# A nanobody against a Rhizobium DUF982 protein

Target, a DUF982 domain-containing protein from an unclassified Rhizobium: MGSDLWEQPVEVTVDCGDHFKSIRNCRDAIAYMMTSWPGERRASFSFARRIILKAIDGRAKAADAAAAFKAAAIEAGLIK

Starting binder, a 126-residue nanobody numbered sequentially along its chain: DVQLVESGGGLVQAGGSLRLSCAASGFTSGIYIMYWGRQAPGKGREWVSGILSIGGITAYASSVKGRFTISRDNAKNTLYLQMNNLKPEDTALYYCVKEDLYESPDGDGLVSIYYWGQGTQVTVSS

Predicted complex (target, then binder):
Amino acid sequence: MGSDLWEQPVEVTVDCGDHFKSIRNCRDAIAYMMTSWPGERRASFSFARRIILKAIDGRAKAADAAAAFKAAAIEAGLIK
Amino acid sequence: DVQLVESGGGLVQAGGSLRLSCAASGFTSGIYIMYWGRQAPGKGREWVSGILSIGGITAYASSVKGRFTISRDNAKNTLYLQMNNLKPEDTALYYCVKEDLYESPDGDGLVSIYYWGQGTQVTVSS
Repeated sequence: MGSDLWEQPVEVTVDCGDHFKSIRNCRDAIAYMMTSWPGERRASFSFARRIILKAIDGRAKAADAAAAFKAAAIEAGLIK
Repeated sequence: DVQLVESGGGLVQAGGSLRLSCAASGFTSGIYIMYWGRQAPGKGREWVSGILSIGGITAYASSVKGRFTISRDNAKNTLYLQMNNLKPEDTALYYCVKEDLYESPDGDGLVSIYYWGQGTQVTVSS
């Protein structure tokens, strides 16, 4: 298992809650945030995006990116 | 200052293809997103496809996935959208956006500066 995979995937809503997508790494997370983020982009979104991009660049831990993403997704009501 | 100029629009029959270009001038630092949006007559703006400056990461709206391909030529500082199997509902003004991302002064996250092009018209006839 590489450093890019998250230990626990984050399950998030898509299509207005009709479906769920499993976010398993930083690349999937940033793609989701680019296209699928409903609602306001609050401070937690901005922080998560920073950590995720640093992790893609090898300058932060994947686990920290996963935690930041999950926190932002919870705040936005995207978690099942 | 960043300027974006779109080209490649036109009239095409359903099932056809077009390739849009967005030439960017001016320099900005590091990490950015470039994307295509579109606006059909009398409708709101729709996000179509985007590409992140690092990692080769792309994303697509579900309505165009599998038909459209976004790419970037770094040497020419140009964003492309290859549009295949065009449908009348793809008729819209297509515009290019660049979202520059930089660290907030407080280190709390990223902040964005947006640049917009004026758009290029795509019309798909049946």

The site is largely helical. The target offers nonpolar side chains at I30, A31, M34, L53 and I56, alongside T35 and the basic R27, R41, R49, R50, K54 and R59. Initially, the binder's I33, W47 and A59 rest on target M34, its CDR2 loop reaches R27, I30 and L53, and its CDR3 loop engages R49 and R50.

However plausible, all structures and binding effects described here are computed predictions, not measurements. Each step mutates the working design, the best so far, and is compared with it.

## CDR2 and CDR3 along the helices

Should the binder carry G55→L, its predicted affinity falls sharply. The backbone of G55 in CDR2 hydrogen-bonds to target R27, whereas the leucine variant finds no reliable pose. Glycine may allow a backbone shape or close approach that leucine cannot. G55 stays.

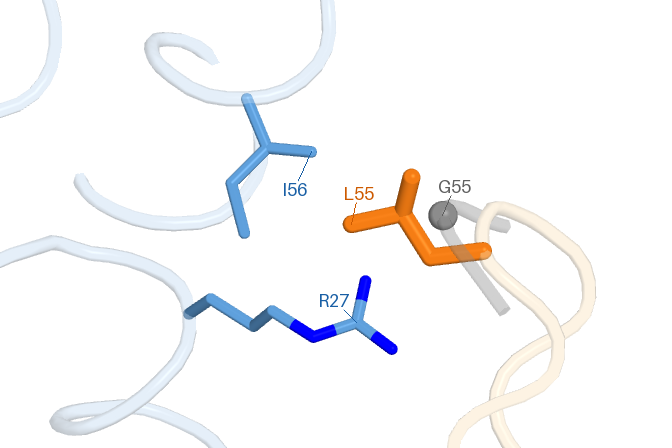
G55→L near target R27 and I56, with the old side chain gray, the new one orange and target residues blue. Here and below, any dashes link polar atoms that lie close in one sampled model; a bond that most other predictions lack is treated as absent in the text.

For S53→N + L110→F, modelled affinity is much higher. Binder position 53 makes no lasting contact either way. In CDR3, L110 lies against target R49 and R50; F110 lies against R50 and L53 and adds a backbone hydrogen bond to S46. A flat ring plausibly suits both the arginine and the leucine, though the mutations are not tested separately. Binder Y35 and S62 also gain hydrogen bonds to target R41 and D15, respectively. This becomes the working design.

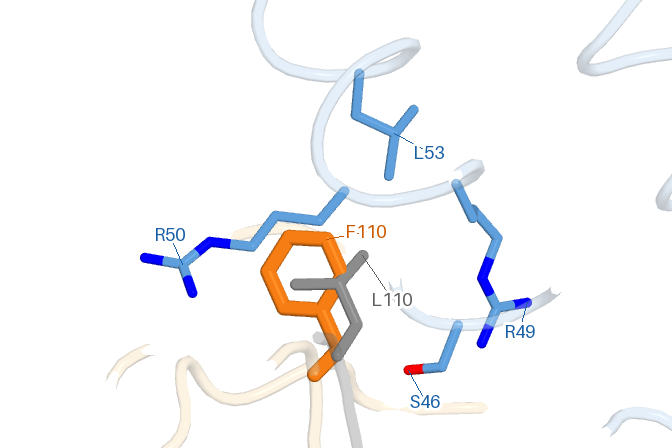
L110→F with target S46, R49, R50 and L53.

The G56→E + L101→I + Y102→R variant is expected to lose much of its affinity. Beforehand, binder G56 grazes target R27, L101 leans on R49, and Y102 has no persistent partner. The variant cannot be placed with confidence, so the cause is unresolved, and it is dropped.

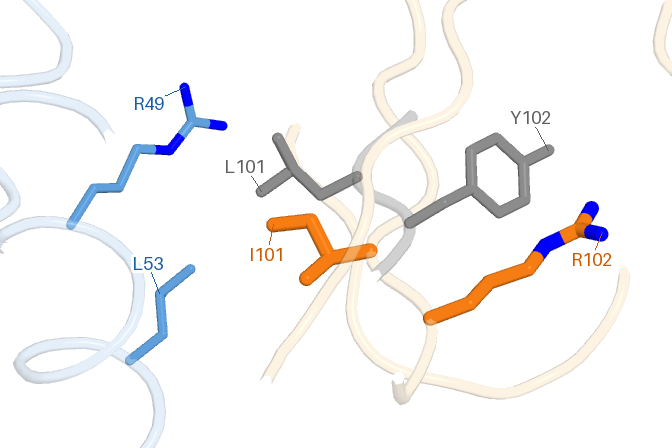
L101→I and Y102→R with target R49 and L53.

## Nonpolar contacts and their neighbours

With Y35→F + I57→W + Y114→W in place, predicted binding is far weaker than for the working design. Binder Y35 and Y114 both hydrogen-bond to target R41, while I57 nestles against R27, I30 and M34. No convincing complex emerges. Losing the tyrosine hydroxyls or crowding position 57 could each be responsible, and none of the mutations is kept.

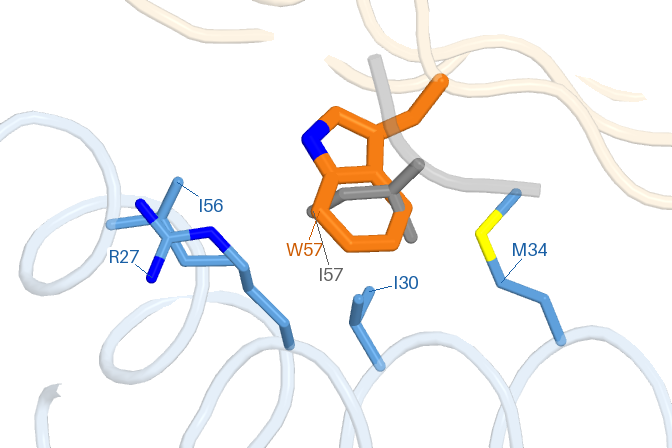
I57→W with target R27, I30, M34 and I56.

Should the binder carry I57→T + L101→T + S112→Q, its computed affinity drops steeply, leaving no dependable pose. Threonine offers less nonpolar surface where binder I57 meets target I30 and M34 and where L101 meets R49. Glutamine may also be too long to reproduce the hydrogen bond from S112 to target R49. The set is discarded.

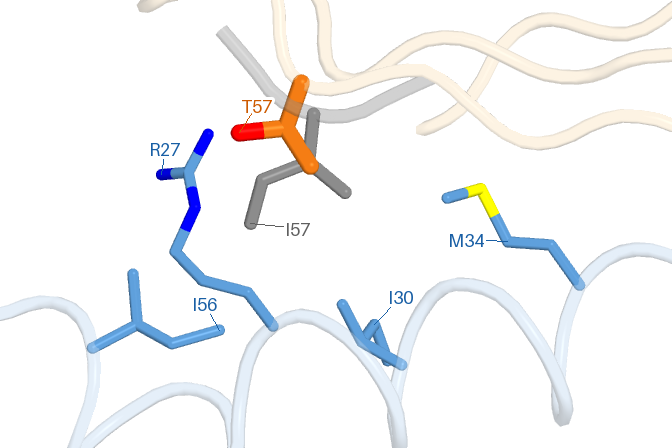
I57→T, laid onto the earlier design's pose, with target R27, I30, M34 and I56.

For M34→L + G56→E + L101→I, predicted affinity is higher, and all three are carried forward. Binder position 34 has no stable contact before or after, and E56, like the glycine, only brushes target R27. Position 101 shifts from target R49 to L53, a natural partner for isoleucine. Binder L52 gains target I30 and M34, and I54 gains I56. This nonpolar packing may outweigh the salt bridges lost to target R41 and R50, although no single mutation can take the credit.

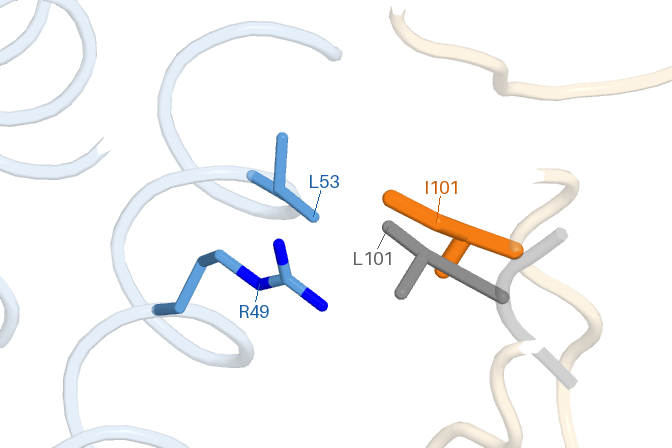
L101→I with target R49 and L53.

The I54→F + G55→D + Y114→L variant is predicted to lose affinity heavily and is set aside. In the working design, binder I54 touches target I56, G55 bonds to R27, and Y114 skims R41. The variant's position on the target is uncertain. Aspartate might seem a good match for R27, but this second replacement of G55 again suggests that the backbone needs glycine.

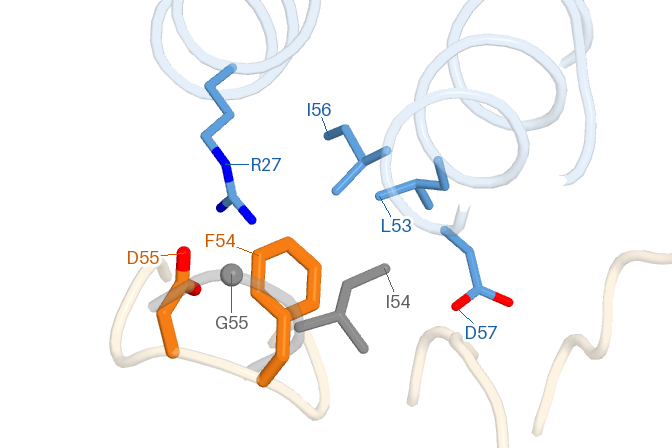
I54→F and G55→D with target R27, L53, I56 and D57.

## The M34 patch and the R50 flank

With I33→F + Y35→V in place, modelled binding is weaker. In CDR1, F33 extends the isoleucine's contact with target M34 to I30, R49 and L53. V35, however, loses the tyrosine's packing on M34 and hydrogen bond to R41, and binder A59 and Y60 let go of target T35. The broader ring apparently does not repay these losses, so I33 and Y35 remain.

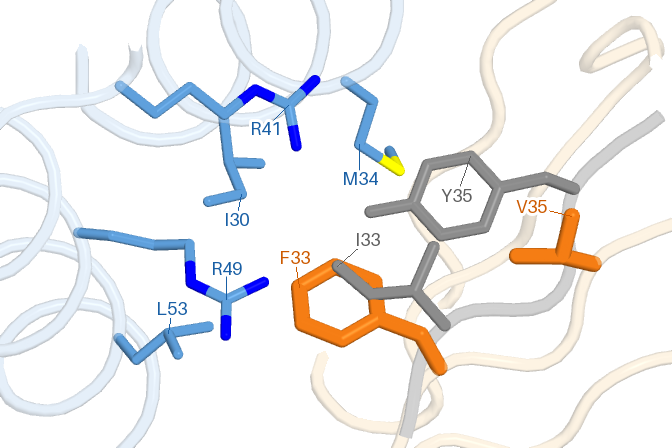
I33→F and Y35→V with target I30, M34, R41, R49 and L53.

Should the binder carry G109→P + F110→D, its expected affinity falls a long way. G109 hardly reaches target R50, while P109 settles against A43 and F47. D110 forms a salt bridge with R50 but gives up the ring's contact with L53, and binder Y35 loses target M34 and R41. The new charge pair probably cannot replace that packing, though proline may also distort the loop. Neither is retained.

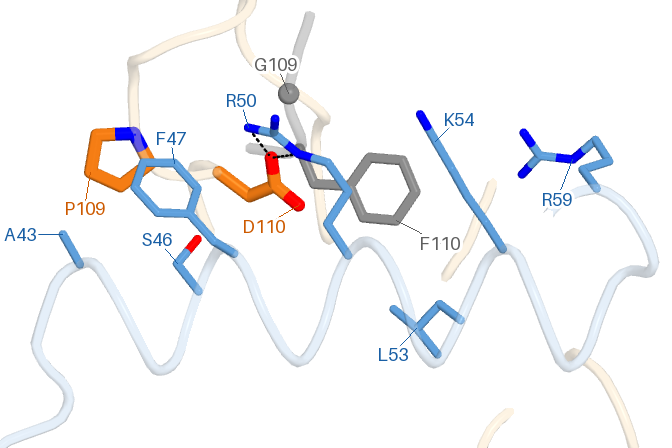
F110→D and G109→P with target A43, S46, F47, R50, L53, K54 and R59.

For G50→H + A59→H + D108→E, computed affinity is far lower, with no trustworthy pose. Binder G50 sits at the edge of target M34 and T35, and A59 fits against A31, M34 and T35, where histidines may lack room. D108 bonds to target R50 through its backbone, so glutamate offers no obvious benefit. The working design stands.

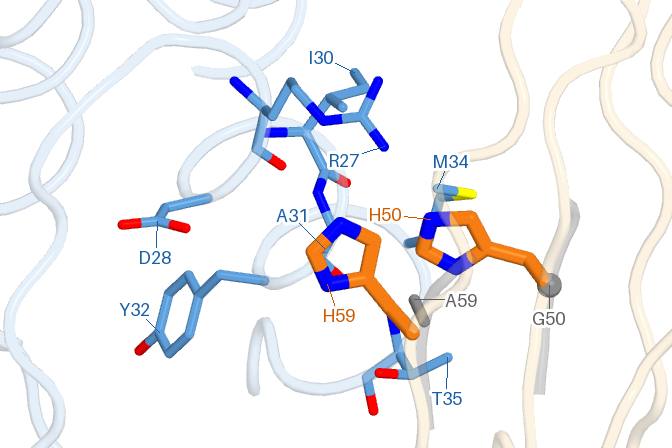
A59→H and G50→H, laid onto the earlier design's pose, with target R27, D28, I30, A31, Y32, M34 and T35.

The I57→R + D108→S variant is expected to suffer a large loss of affinity and is not adopted. Binder I57 now contacts target R27, I30 and I56, and D108 lies by R50. No credible arrangement survives the mutations. Adding positive charge beside one arginine while removing negative charge beside another is a likely explanation.

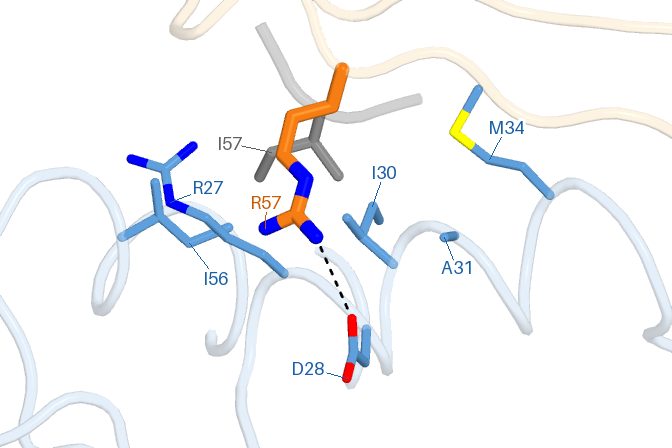
I57→R with target R27, D28, I30, A31, M34 and I56.

## CDR3 and the basic residues

With Y102→R alone in place, predicted binding is much weaker and the pose becomes unreliable. Binder Y102 has no steady target contact, so contacts do not explain this. It may support the loop's shape, or arginine may be repelled by the basic surface. The result also makes Y102→R the likely culprit in the third step, whose other mutations are now in the working design. Y102 stays.

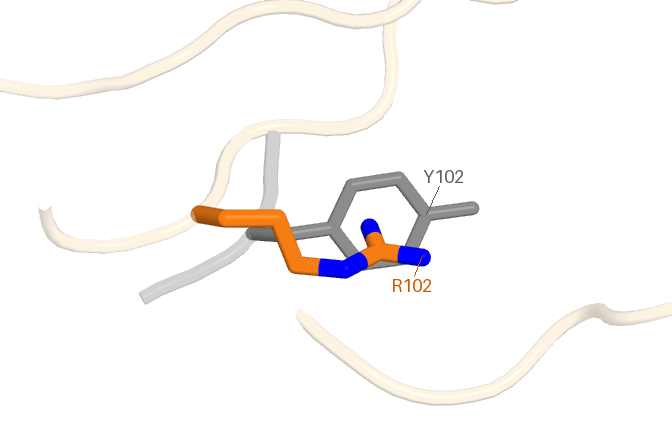
Y102→R, with no target residue close enough to be drawn.

Should the binder carry G109→D, its modelled affinity rises. Where glycine scarcely touches target R50, aspartate forms a salt bridge, and the backbone of binder G107 gains a hydrogen bond to target K54. Unlike aspartate at 110, this charge appears to complement R50 without sacrificing the aromatic ring. D109 joins the working design.

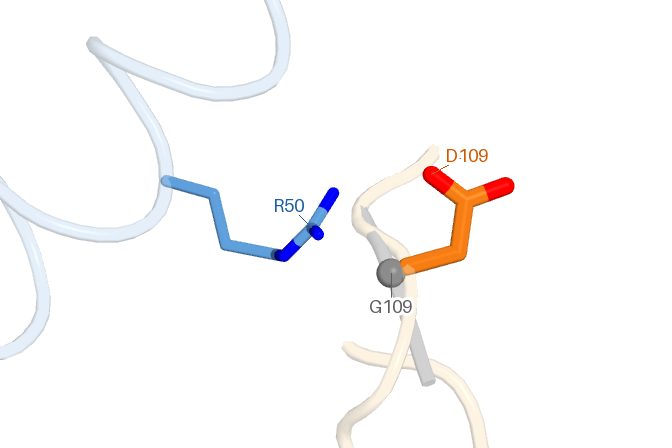
G109→D with target R50.

For A59→Q + I101→F, expected affinity is much lower. Binder Q59 keeps target A31 and T35 but loses M34, while F101 adds R49 to the isoleucine's contact with L53. Binder Y35 and L52 also lose target M34, and Y60 its backbone hydrogen bond to T35. The larger side chains may pry the binder off this patch, despite a new salt bridge from E103 to target K54. Both are left behind.

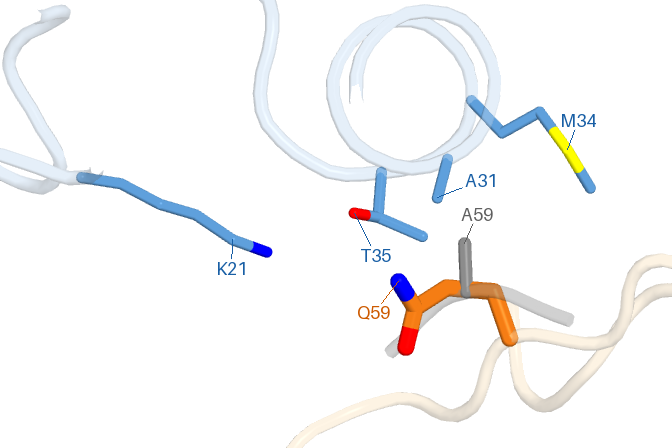
A59→Q with target K21, A31, M34 and T35.

The D108→R + F110→I variant is predicted to lose affinity and is not kept. Binder R108 lacks the aspartate's backbone hydrogen bond to target R50. I110 touches only R50, where the ring also covers L53 and K54, and the D109 salt bridge disappears. Charge repulsion and reduced packing could both contribute.

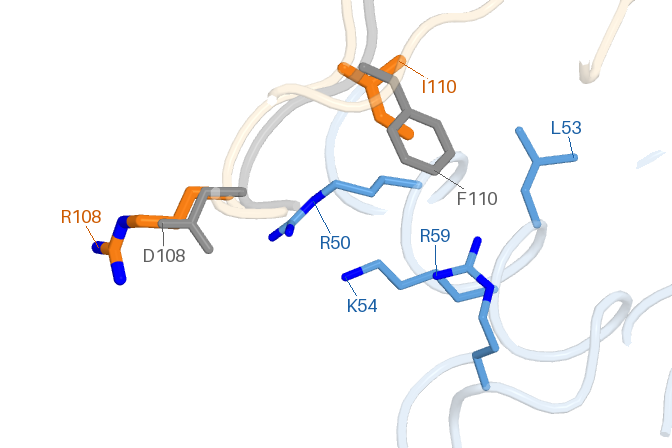
F110→I and D108→R with target R50, L53, K54 and R59.

With G50→Q + E103→L + F110→Y in place, computed binding is far weaker, and no clear pose remains. The mutations add bulk beside target M34 and T35, remove the acid that pairs with target R59, and put a hydroxyl on the ring covering R50, L53 and K54. Their effects cannot be separated, and the working design is unchanged.

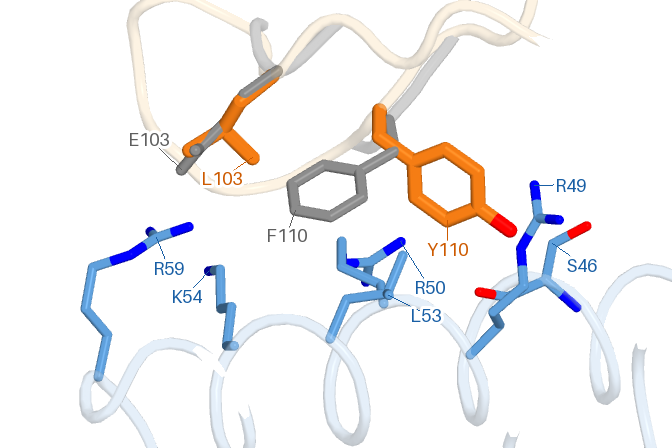
F110→Y and E103→L, laid onto the earlier design's pose, with target S46, R49, R50, L53, K54 and R59.

## The whole interface

The best design overall carries M34→L + S53→N + G56→E + L101→I + G109→D + L110→F. It has a confidently modelled interface and is predicted to bind far better than the starting nanobody.

Final sequence: DVQLVESGGGLVQAGGSLRLSCAASGFTSGIYILYWGRQAPGKGREWVSGILNIGEITAYASSVKGRFTISRDNAKNTLYLQMNNLKPEDTALYYCVKEDIYESPDGDDFVSIYYWGQGTQVTVSS

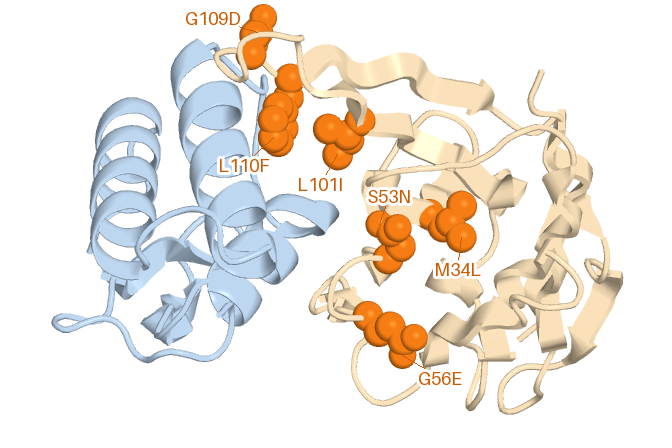
The final complex, with the target pale blue, the binder pale orange and side chains that differ from the start as orange spheres.

The predictions favor close nonpolar packing bordered by acidic residues. Binder I33, Y35, L52, I54 and I57 cover target I30, M34, L53 and I56, with I101 and the aromatic F110 also meeting L53. Small residues appear to suit binder positions 50 and 59, beside target M34 and T35, and glycine suits position 55, beside R27. In CDR3, E99, D109 and E103 pair with target R49, R50 and R59, respectively, while S112 hydrogen-bonds to R49.

The predictions disfavor arginine at binder position 102, even without a direct contact. With less certainty, since these mutations come in groups, they also disfavor arginine at 57 or 108, bulk at 50 or 59, and trading the ring at 110 for a charge or a smaller side chain.